Burying a hydrophobic side chain is usually favorable, whereas burying an amide is costly unless it finds a hydrogen-bond partner. A binder at this site has to manage both, because the target, a putative glutaredoxin from Hamiltosporidium, presents helices on which leucine, phenylalanine and proline lie among asparagine and glutamine. All the structures and binding effects that follow come from computation, and none has been measured.

The target sequence is: MKIQNKMENREVEIQENEKLEKELEEKLQENENIMLGKEICPFTTAAQDLLKQREISYKYYPKESNPLLTQAISSLHGGKTFPQVFLKKKYIGGLNEMQIYFNADCNNREE

The starting binder, a nanobody, is: QVQLQESGGGLVQPGGSLRLSCAASGTTYIIIYMGWYRQAPGKERELVASIIGDDYTEYAESVEGRFTISRDNVKNTLYLQMNSLKPEDTAMYYCRDIFTDSWGQGTQVTVSS

Numbering runs sequentially along each chain, without an antibody scheme. Every mutation is in the binder, and each design is built from and compared with the baseline, the best design so far.

At the start, the binder's CDR1 loop sets Tyr29, Ile30, Ile32 and Tyr33 against the target. CDR2 adds Ile52 and Tyr56 around target Pro42, and CDR3 lays Phe99 against target Leu95 and Asn96.

Together, p.Ile30Gln and p.Ile32Leu are predicted to impair binding. In the baseline, binder Ile30 rests against target Arg54 and binder Ile32 against target Leu95 and Gln99, while their backbones hydrogen-bond to target Asn103 and Gln99, respectively. The variant cannot be placed reliably, so its contacts are unknown and neither mutation can be singled out.

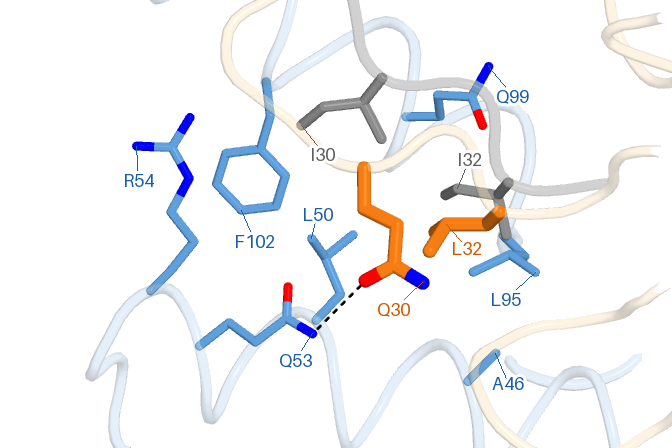
p.Ile30Gln and p.Ile32Leu near target Arg54, Leu95 and Gln99, with old side chains gray, new ones orange and target residues blue. Each close-up shows one of several predicted models, with close polar atoms joined by dashes; the discussion ignores those that don't recur across predictions.

The next design carries p.Ile32Leu alone. Predicted outcome: loss of affinity. Leucine is as hydrophobic as isoleucine but branches one carbon farther from the backbone. In this CDR1 sequence, that may disturb the fit against target Leu95 and Gln99, although there is no dependable model to confirm it.

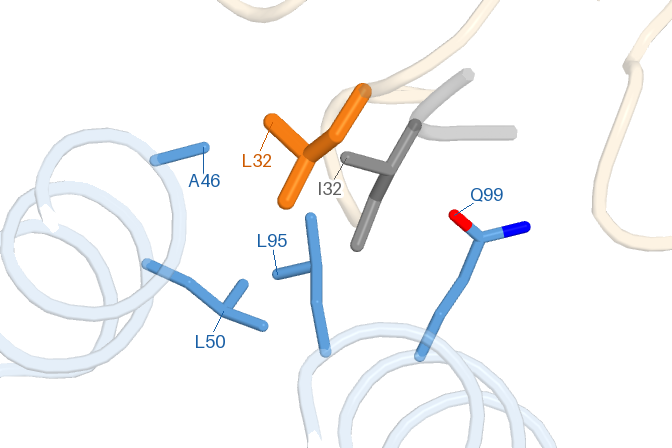
p.Ile32Leu with target Ala46, Leu50, Leu95 and Gln99.

The variant with p.Asp54Glu and p.Phe99Thr is expected to bind the target worse. Binder Asp54, in CDR2, has no consistent partner here, whereas binder Phe99 covers target Leu95 and Asn96. Trading a broad ring for a small polar group is the likelier cost, but the pose is uncertain and the mutations are untested separately.

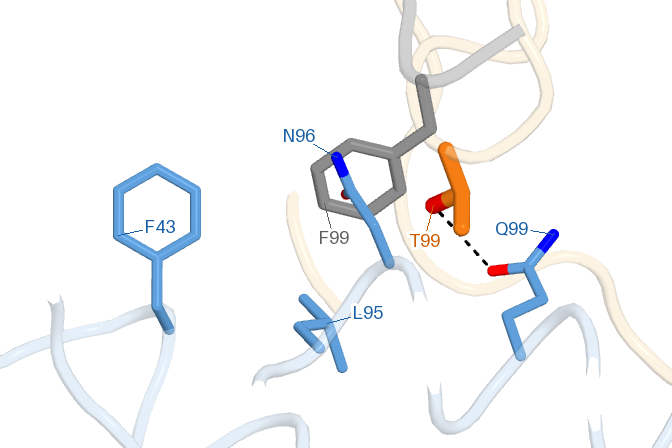
p.Phe99Thr with target Phe43, Leu95, Asn96 and Gln99.

Following p.Ile30Thr and p.Asp54Asn, the modeled complex is less stable. Threonine keeps the branching of binder Ile30 but offers less nonpolar surface to target Arg54, and asparagine removes a charge from CDR2. Either could matter, and no trustworthy pose emerges to distinguish them.

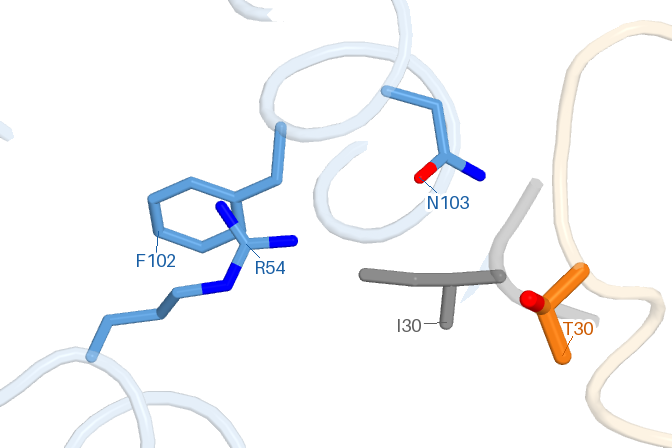
p.Ile30Thr with target Arg54, Phe102 and Asn103.

What is modeled in this case is p.Ile31Asn, and it appears to impair binding. Binder Ile31 only grazes target Gln99, and the variant's placement is unresolved, so contacts explain little. Because its neighbors both make backbone hydrogen bonds to the target, position 31 may act through the shape of CDR1.

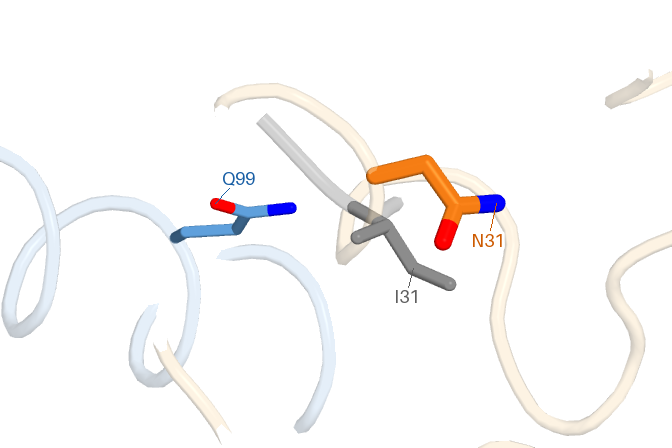
p.Ile31Asn beside target Gln99.

Combining p.Tyr29Phe with p.Phe99Met is expected to weaken binding. The first takes the hydroxyl from the ring that meets target Asn103, and the second puts a flexible chain where a flat ring meets target Leu95 and Asn96. With no reliable pose, these conservative-looking changes can only be judged as a pair.

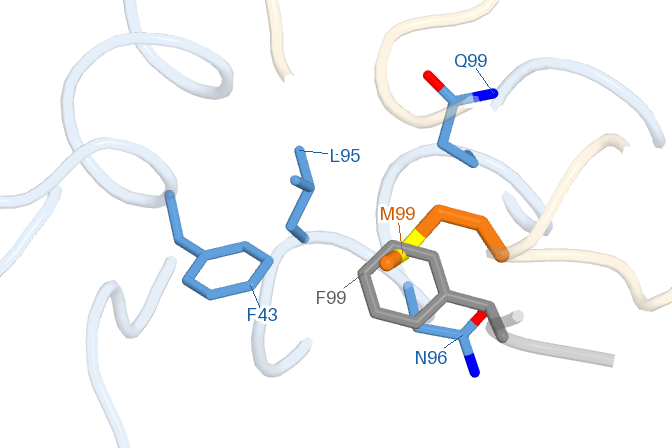
p.Phe99Met with target Phe43, Leu95, Asn96 and Gln99.

Now take p.Asp55Ser. Predicted outcome: gain of affinity. Neither aspartate nor serine at this CDR2 position touches the target consistently, so contacts do not account for the gain. Removing a negative charge next to binder Asp54 may ease repulsion within the loop. Ser55 joins the baseline.

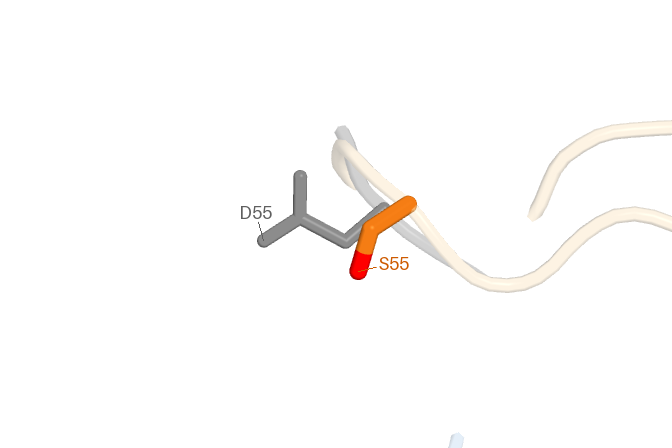
p.Asp55Ser, with no target residue close enough to be drawn.

The variant carrying p.Tyr29Arg, p.Ile32Lys and p.Tyr56Glu is predicted to bind far worse. The original side chains lie against target Asn103, against Leu95 and Gln99, and against Pro42, respectively. All become charged, and the nanobody no longer has a well-defined position. The cost of stripping water from charges beside uncharged partners is a plausible reason.

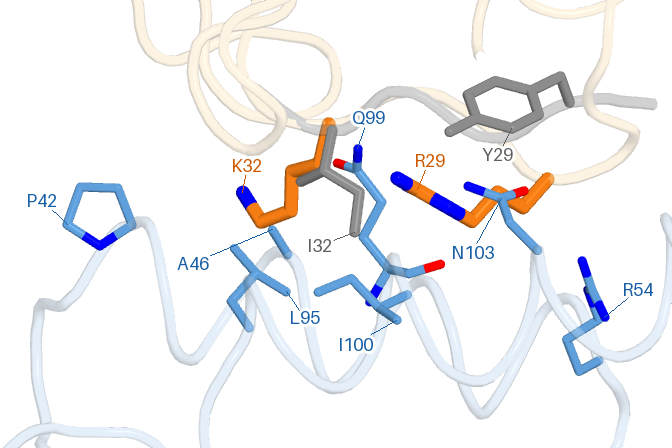
p.Ile32Lys and p.Tyr29Arg near target Leu95, Gln99 and Asn103, with the variant laid onto the earlier design's pose.

After p.Ile30Tyr and p.Asp97Tyr, the computed complex is much less stable. In this baseline, the backbone of binder Ile30 hydrogen-bonds to target Asn103, and binder Asp97, in CDR3, hydrogen-bonds to target Gln99. Bulky rings could crowd the first bond and displace the second, though the variant's pose is too uncertain to tell.

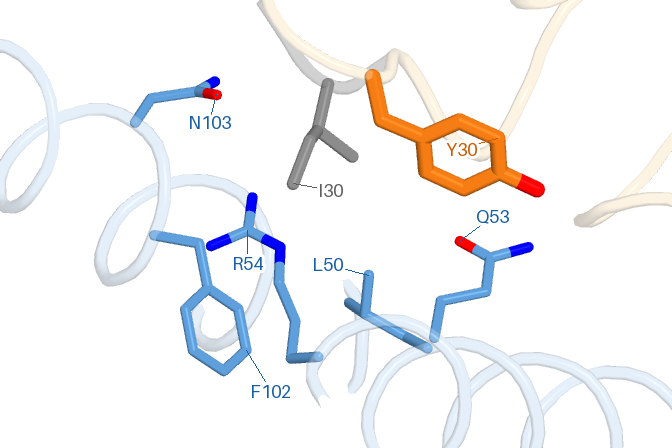
p.Ile30Tyr with target Leu50, Arg54, Phe102 and Asn103.

Modeled together, p.Thr28Leu, p.Tyr29Phe and p.Thr100Arg appear to impair binding severely. Binder Thr28 only brushes target Asn103 and Cys106, and binder Thr100 only brushes target Gln99. The design enlarges both and again removes the hydroxyl of binder Tyr29, beside target Asn103. No credible pose shows which change is responsible.

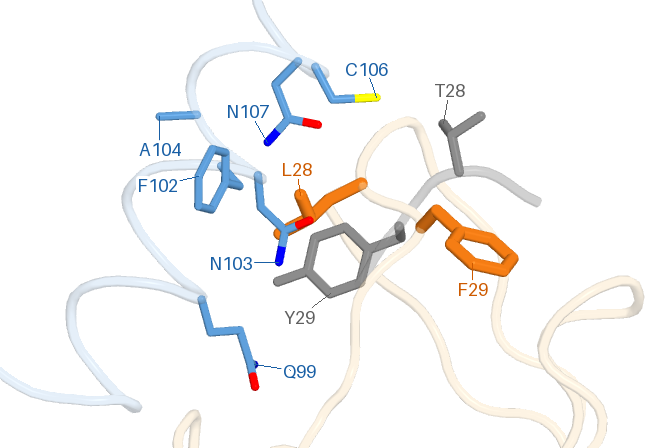
p.Tyr29Phe and p.Thr28Leu near target Asn103 and Cys106, with the variant laid onto the earlier design's pose.

The pair p.Thr28Gln and p.Ile52Leu is predicted to improve binding. Binder Gln28 keeps the light contacts with target Asn103 and Cys106 and just reaches Arg109. Binder Leu52 stays against target Pro42 and Phe43 and adds Ala46, a nonpolar set that suits an aliphatic side chain. Either extension might help, and both mutations pass into the baseline.

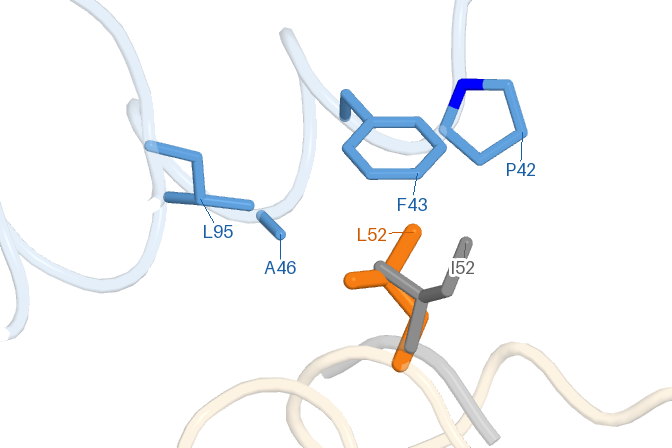
p.Ile52Leu with target Pro42, Phe43, Ala46 and Leu95.

Consider p.Tyr29Phe with p.Phe99Leu. Predicted outcome: a large loss of affinity. Binder Phe29 hardly reaches target Asn103, against which tyrosine sits snugly. Binder Phe99 by now contacts target Phe43 as well as Leu95 and Asn96; leucine keeps the latter two and adds Gln99, but loses Phe43. The loosened CDR1 contact and the lost pairing of aromatic rings could both contribute.

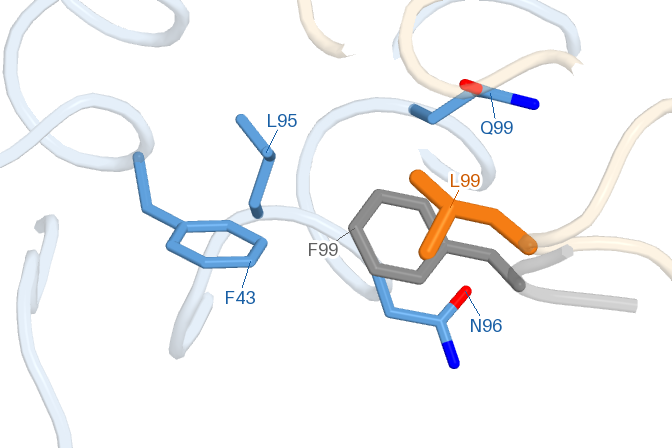
p.Phe99Leu with target Phe43, Leu95, Asn96 and Gln99.

The variant with p.Ile31Thr, p.Ile32Leu and p.Leu52Ile is expected to bind the target better. Binder Thr31, like isoleucine, only grazes target Gln99. Binder Leu32 retains the contacts with target Leu95 and Gln99, including the backbone hydrogen bond, and also reaches Leu50. Binder Ile30 gains target Phe102, while the restored Ile52 gives up target Ala46.

CDR1 thus covers more hydrophobic surface, which may explain the gain. Since p.Ile32Leu alone is unfavorable in the starting sequence, its effect seems to depend on its surroundings. All three mutations are carried forward.

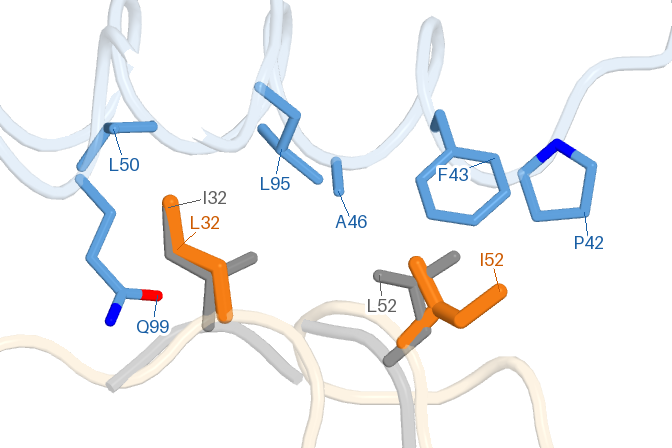
p.Ile32Leu and p.Leu52Ile with target Pro42, Phe43, Leu50, Leu95 and Gln99.

Following p.Gln28Phe and p.Phe99Thr, the modeled complex is far less stable. Binder Gln28 lies against target Cys106 in this baseline, whereas phenylalanine meets Glu110 instead. Binder Thr99 stays near target Asn96 and hydrogen-bonds to Gln99, as the backbone of binder Ile30 now does too, but it loses target Phe43 and Leu95. The new bonds apparently cannot repay the lost packing.

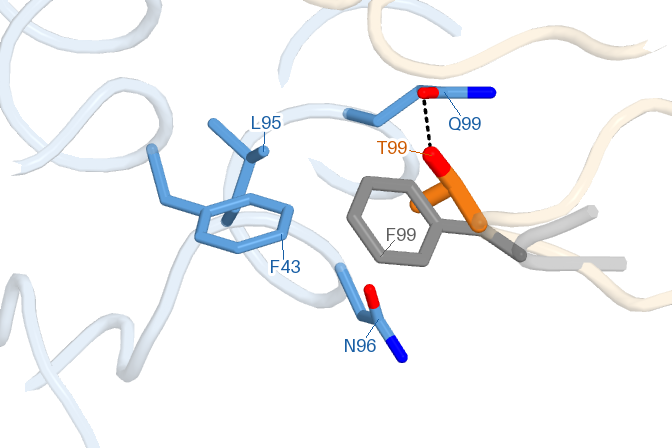
p.Phe99Thr with target Phe43, Leu95, Asn96 and Gln99.

Here the model includes p.Phe99Ser and p.Thr100Val, which appear to impair binding greatly. Binder Ser99 hydrogen-bonds to target Asn96 and Gln99 but leaves Phe43 and Leu95. Binder Val100 settles against target Ile100, where threonine only skims Gln99. Elsewhere, binder Ile30 gains a backbone bond to target Gln99, and binder Leu32 loses target Leu50. Again, extra hydrogen bonds seem a poor exchange for the ring's hydrophobic contacts.

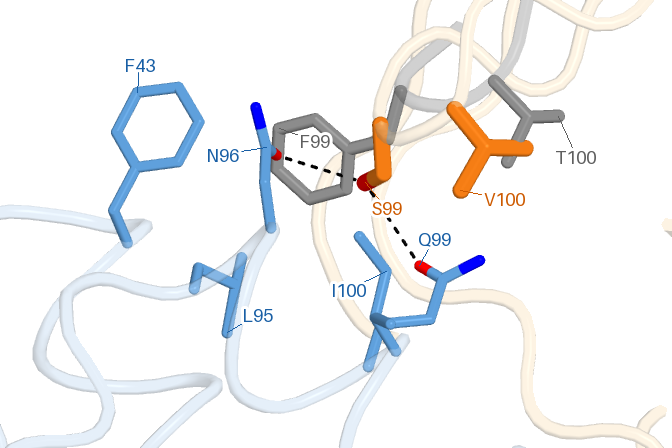
p.Phe99Ser and p.Thr100Val with target Phe43, Leu95, Asn96, Gln99 and Ile100.

On its own, p.Thr31Ile is predicted to impair binding. This reversion isolates one of the three mutations adopted together and supports a contribution from binder Thr31. Both side chains make only slight contact with target Gln99, so the interface does not show why. Polarity alone is an unlikely answer, given the earlier result with asparagine; threonine's combination of branching and a hydroxyl may suit the loop.

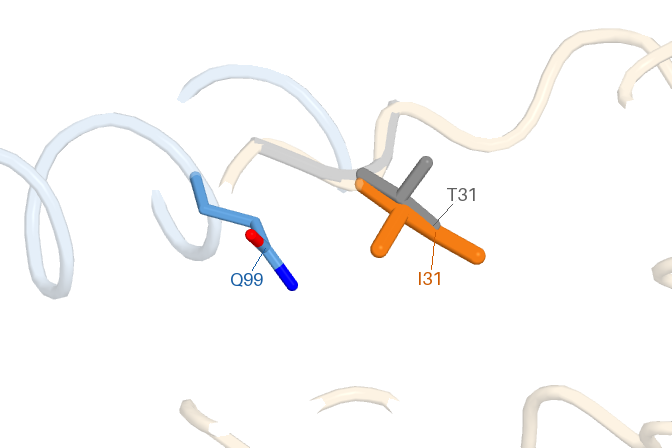
p.Thr31Ile beside target Gln99.

Another design carries p.Tyr29His. Predicted outcome: a large loss of affinity. Histidine still rests against target Asn103, but its neighbors in CDR1 shift. Binder Ile30 loses target Phe102 and exchanges its backbone bond to Asn103 for one to Gln99, and binder Leu32 loses target Leu50. Since this is a single mutation, it suggests that the full tyrosine side chain helps seat the whole loop.

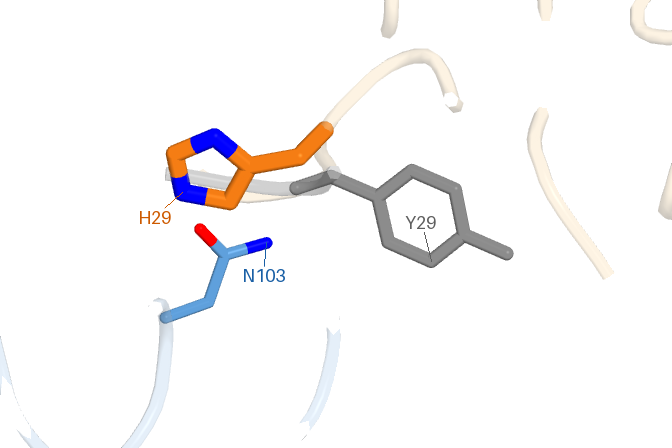
p.Tyr29His beside target Asn103, with the old binder laid onto the new pose.

The variant with p.Ile30Leu and p.Tyr33Arg is computed to bind far worse. Binder Ile30 contacts target Phe102 and bonds through its backbone to Asn103, while binder Tyr33 lies against target Phe43. The variant finds no convincing pose. Putting a charge in place of a ring in that nonpolar patch is the more drastic change, but the altered branching at position 30 may also count.

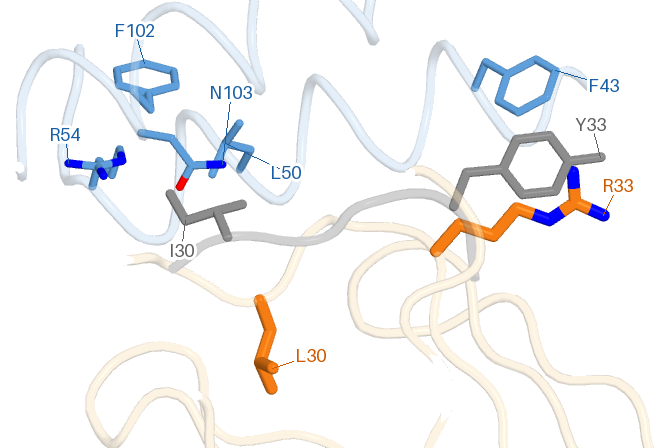
p.Ile30Leu and p.Tyr33Arg with target Phe43, Phe102 and Asn103.

With p.Thr31Ile, p.Ile52Leu and p.Asp54Lys, the predicted complex is less stable. Binder Ile31 still only brushes target Gln99, and binder Leu52 regains target Ala46. Binder Asp54 hydrogen-bonds to target Gln53 in this baseline, whereas lysine loses that bond and makes only a glancing contact with target Asp49. Because p.Thr31Ile is unfavorable by itself, the loss cannot be assigned to the charge reversal.

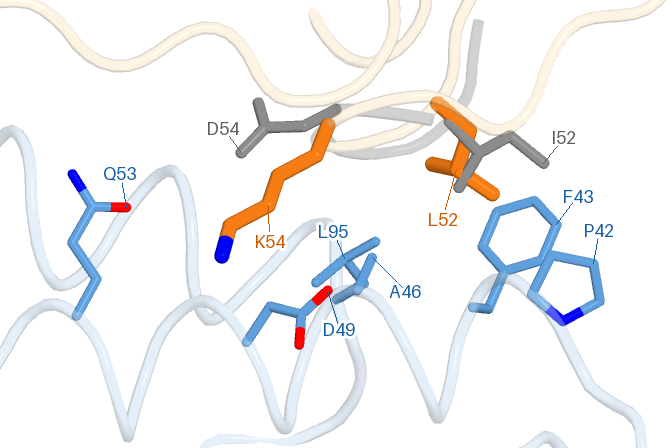
p.Ile52Leu and p.Asp54Lys with target Pro42, Phe43, Ala46, Asp49 and Gln53.

The best design overall is therefore the baseline carrying p.Thr28Gln, p.Ile31Thr, p.Ile32Leu and p.Asp55Ser, with position 52 back at isoleucine. It is predicted to bind far better than the starting nanobody, and its interface is modeled with moderate confidence.

Its sequence is: QVQLQESGGGLVQPGGSLRLSCAASGTQYITLYMGWYRQAPGKERELVASIIGDSYTEYAESVEGRFTISRDNVKNTLYLQMNSLKPEDTAMYYCRDIFTDSWGQGTQVTVSS

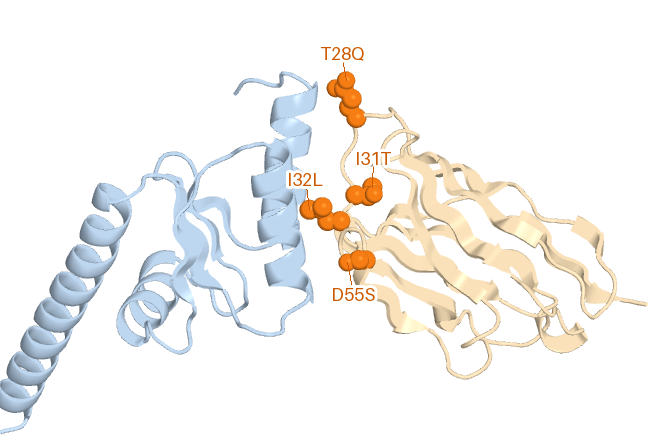
The whole final complex, with the target pale blue, the binder pale orange and the side chains that differ from the start as orange spheres.

For this target, the predictions favor uncharged, largely hydrophobic side chains at the center of the interface. Binder Phe99 spans target Phe43, Leu95, Asn96 and Gln99, and every design that replaces it fares worse, although each also carries another mutation. Binder Tyr33, Ile52 and Tyr56 supply rings and an aliphatic chain around target Pro42 and Phe43, with leucine a plausible alternative at position 52.

In CDR1, the models favor Tyr29 against target Asn103, Ile30 against target Phe102 and, in the company of Thr31, Leu32 against target Leu50 and Leu95. The backbone at positions 30 and 32 hydrogen-bonds to target Asn103 and Gln99. Polar residues fit around this core: binder Gln28 beside target Cys106, binder Asp54 and Asp97 bonded to target Gln53 and Gln99, and binder Ser55 away from direct contact.

The predictions argue against shrinking the rings at binder positions 29 and 99, putting charges on the packing residues, or giving up hydrophobic contact to gain a hydrogen bond. They also favor checking each mutation in its current sequence, since even residues that hardly touch the target can change the computed affinity.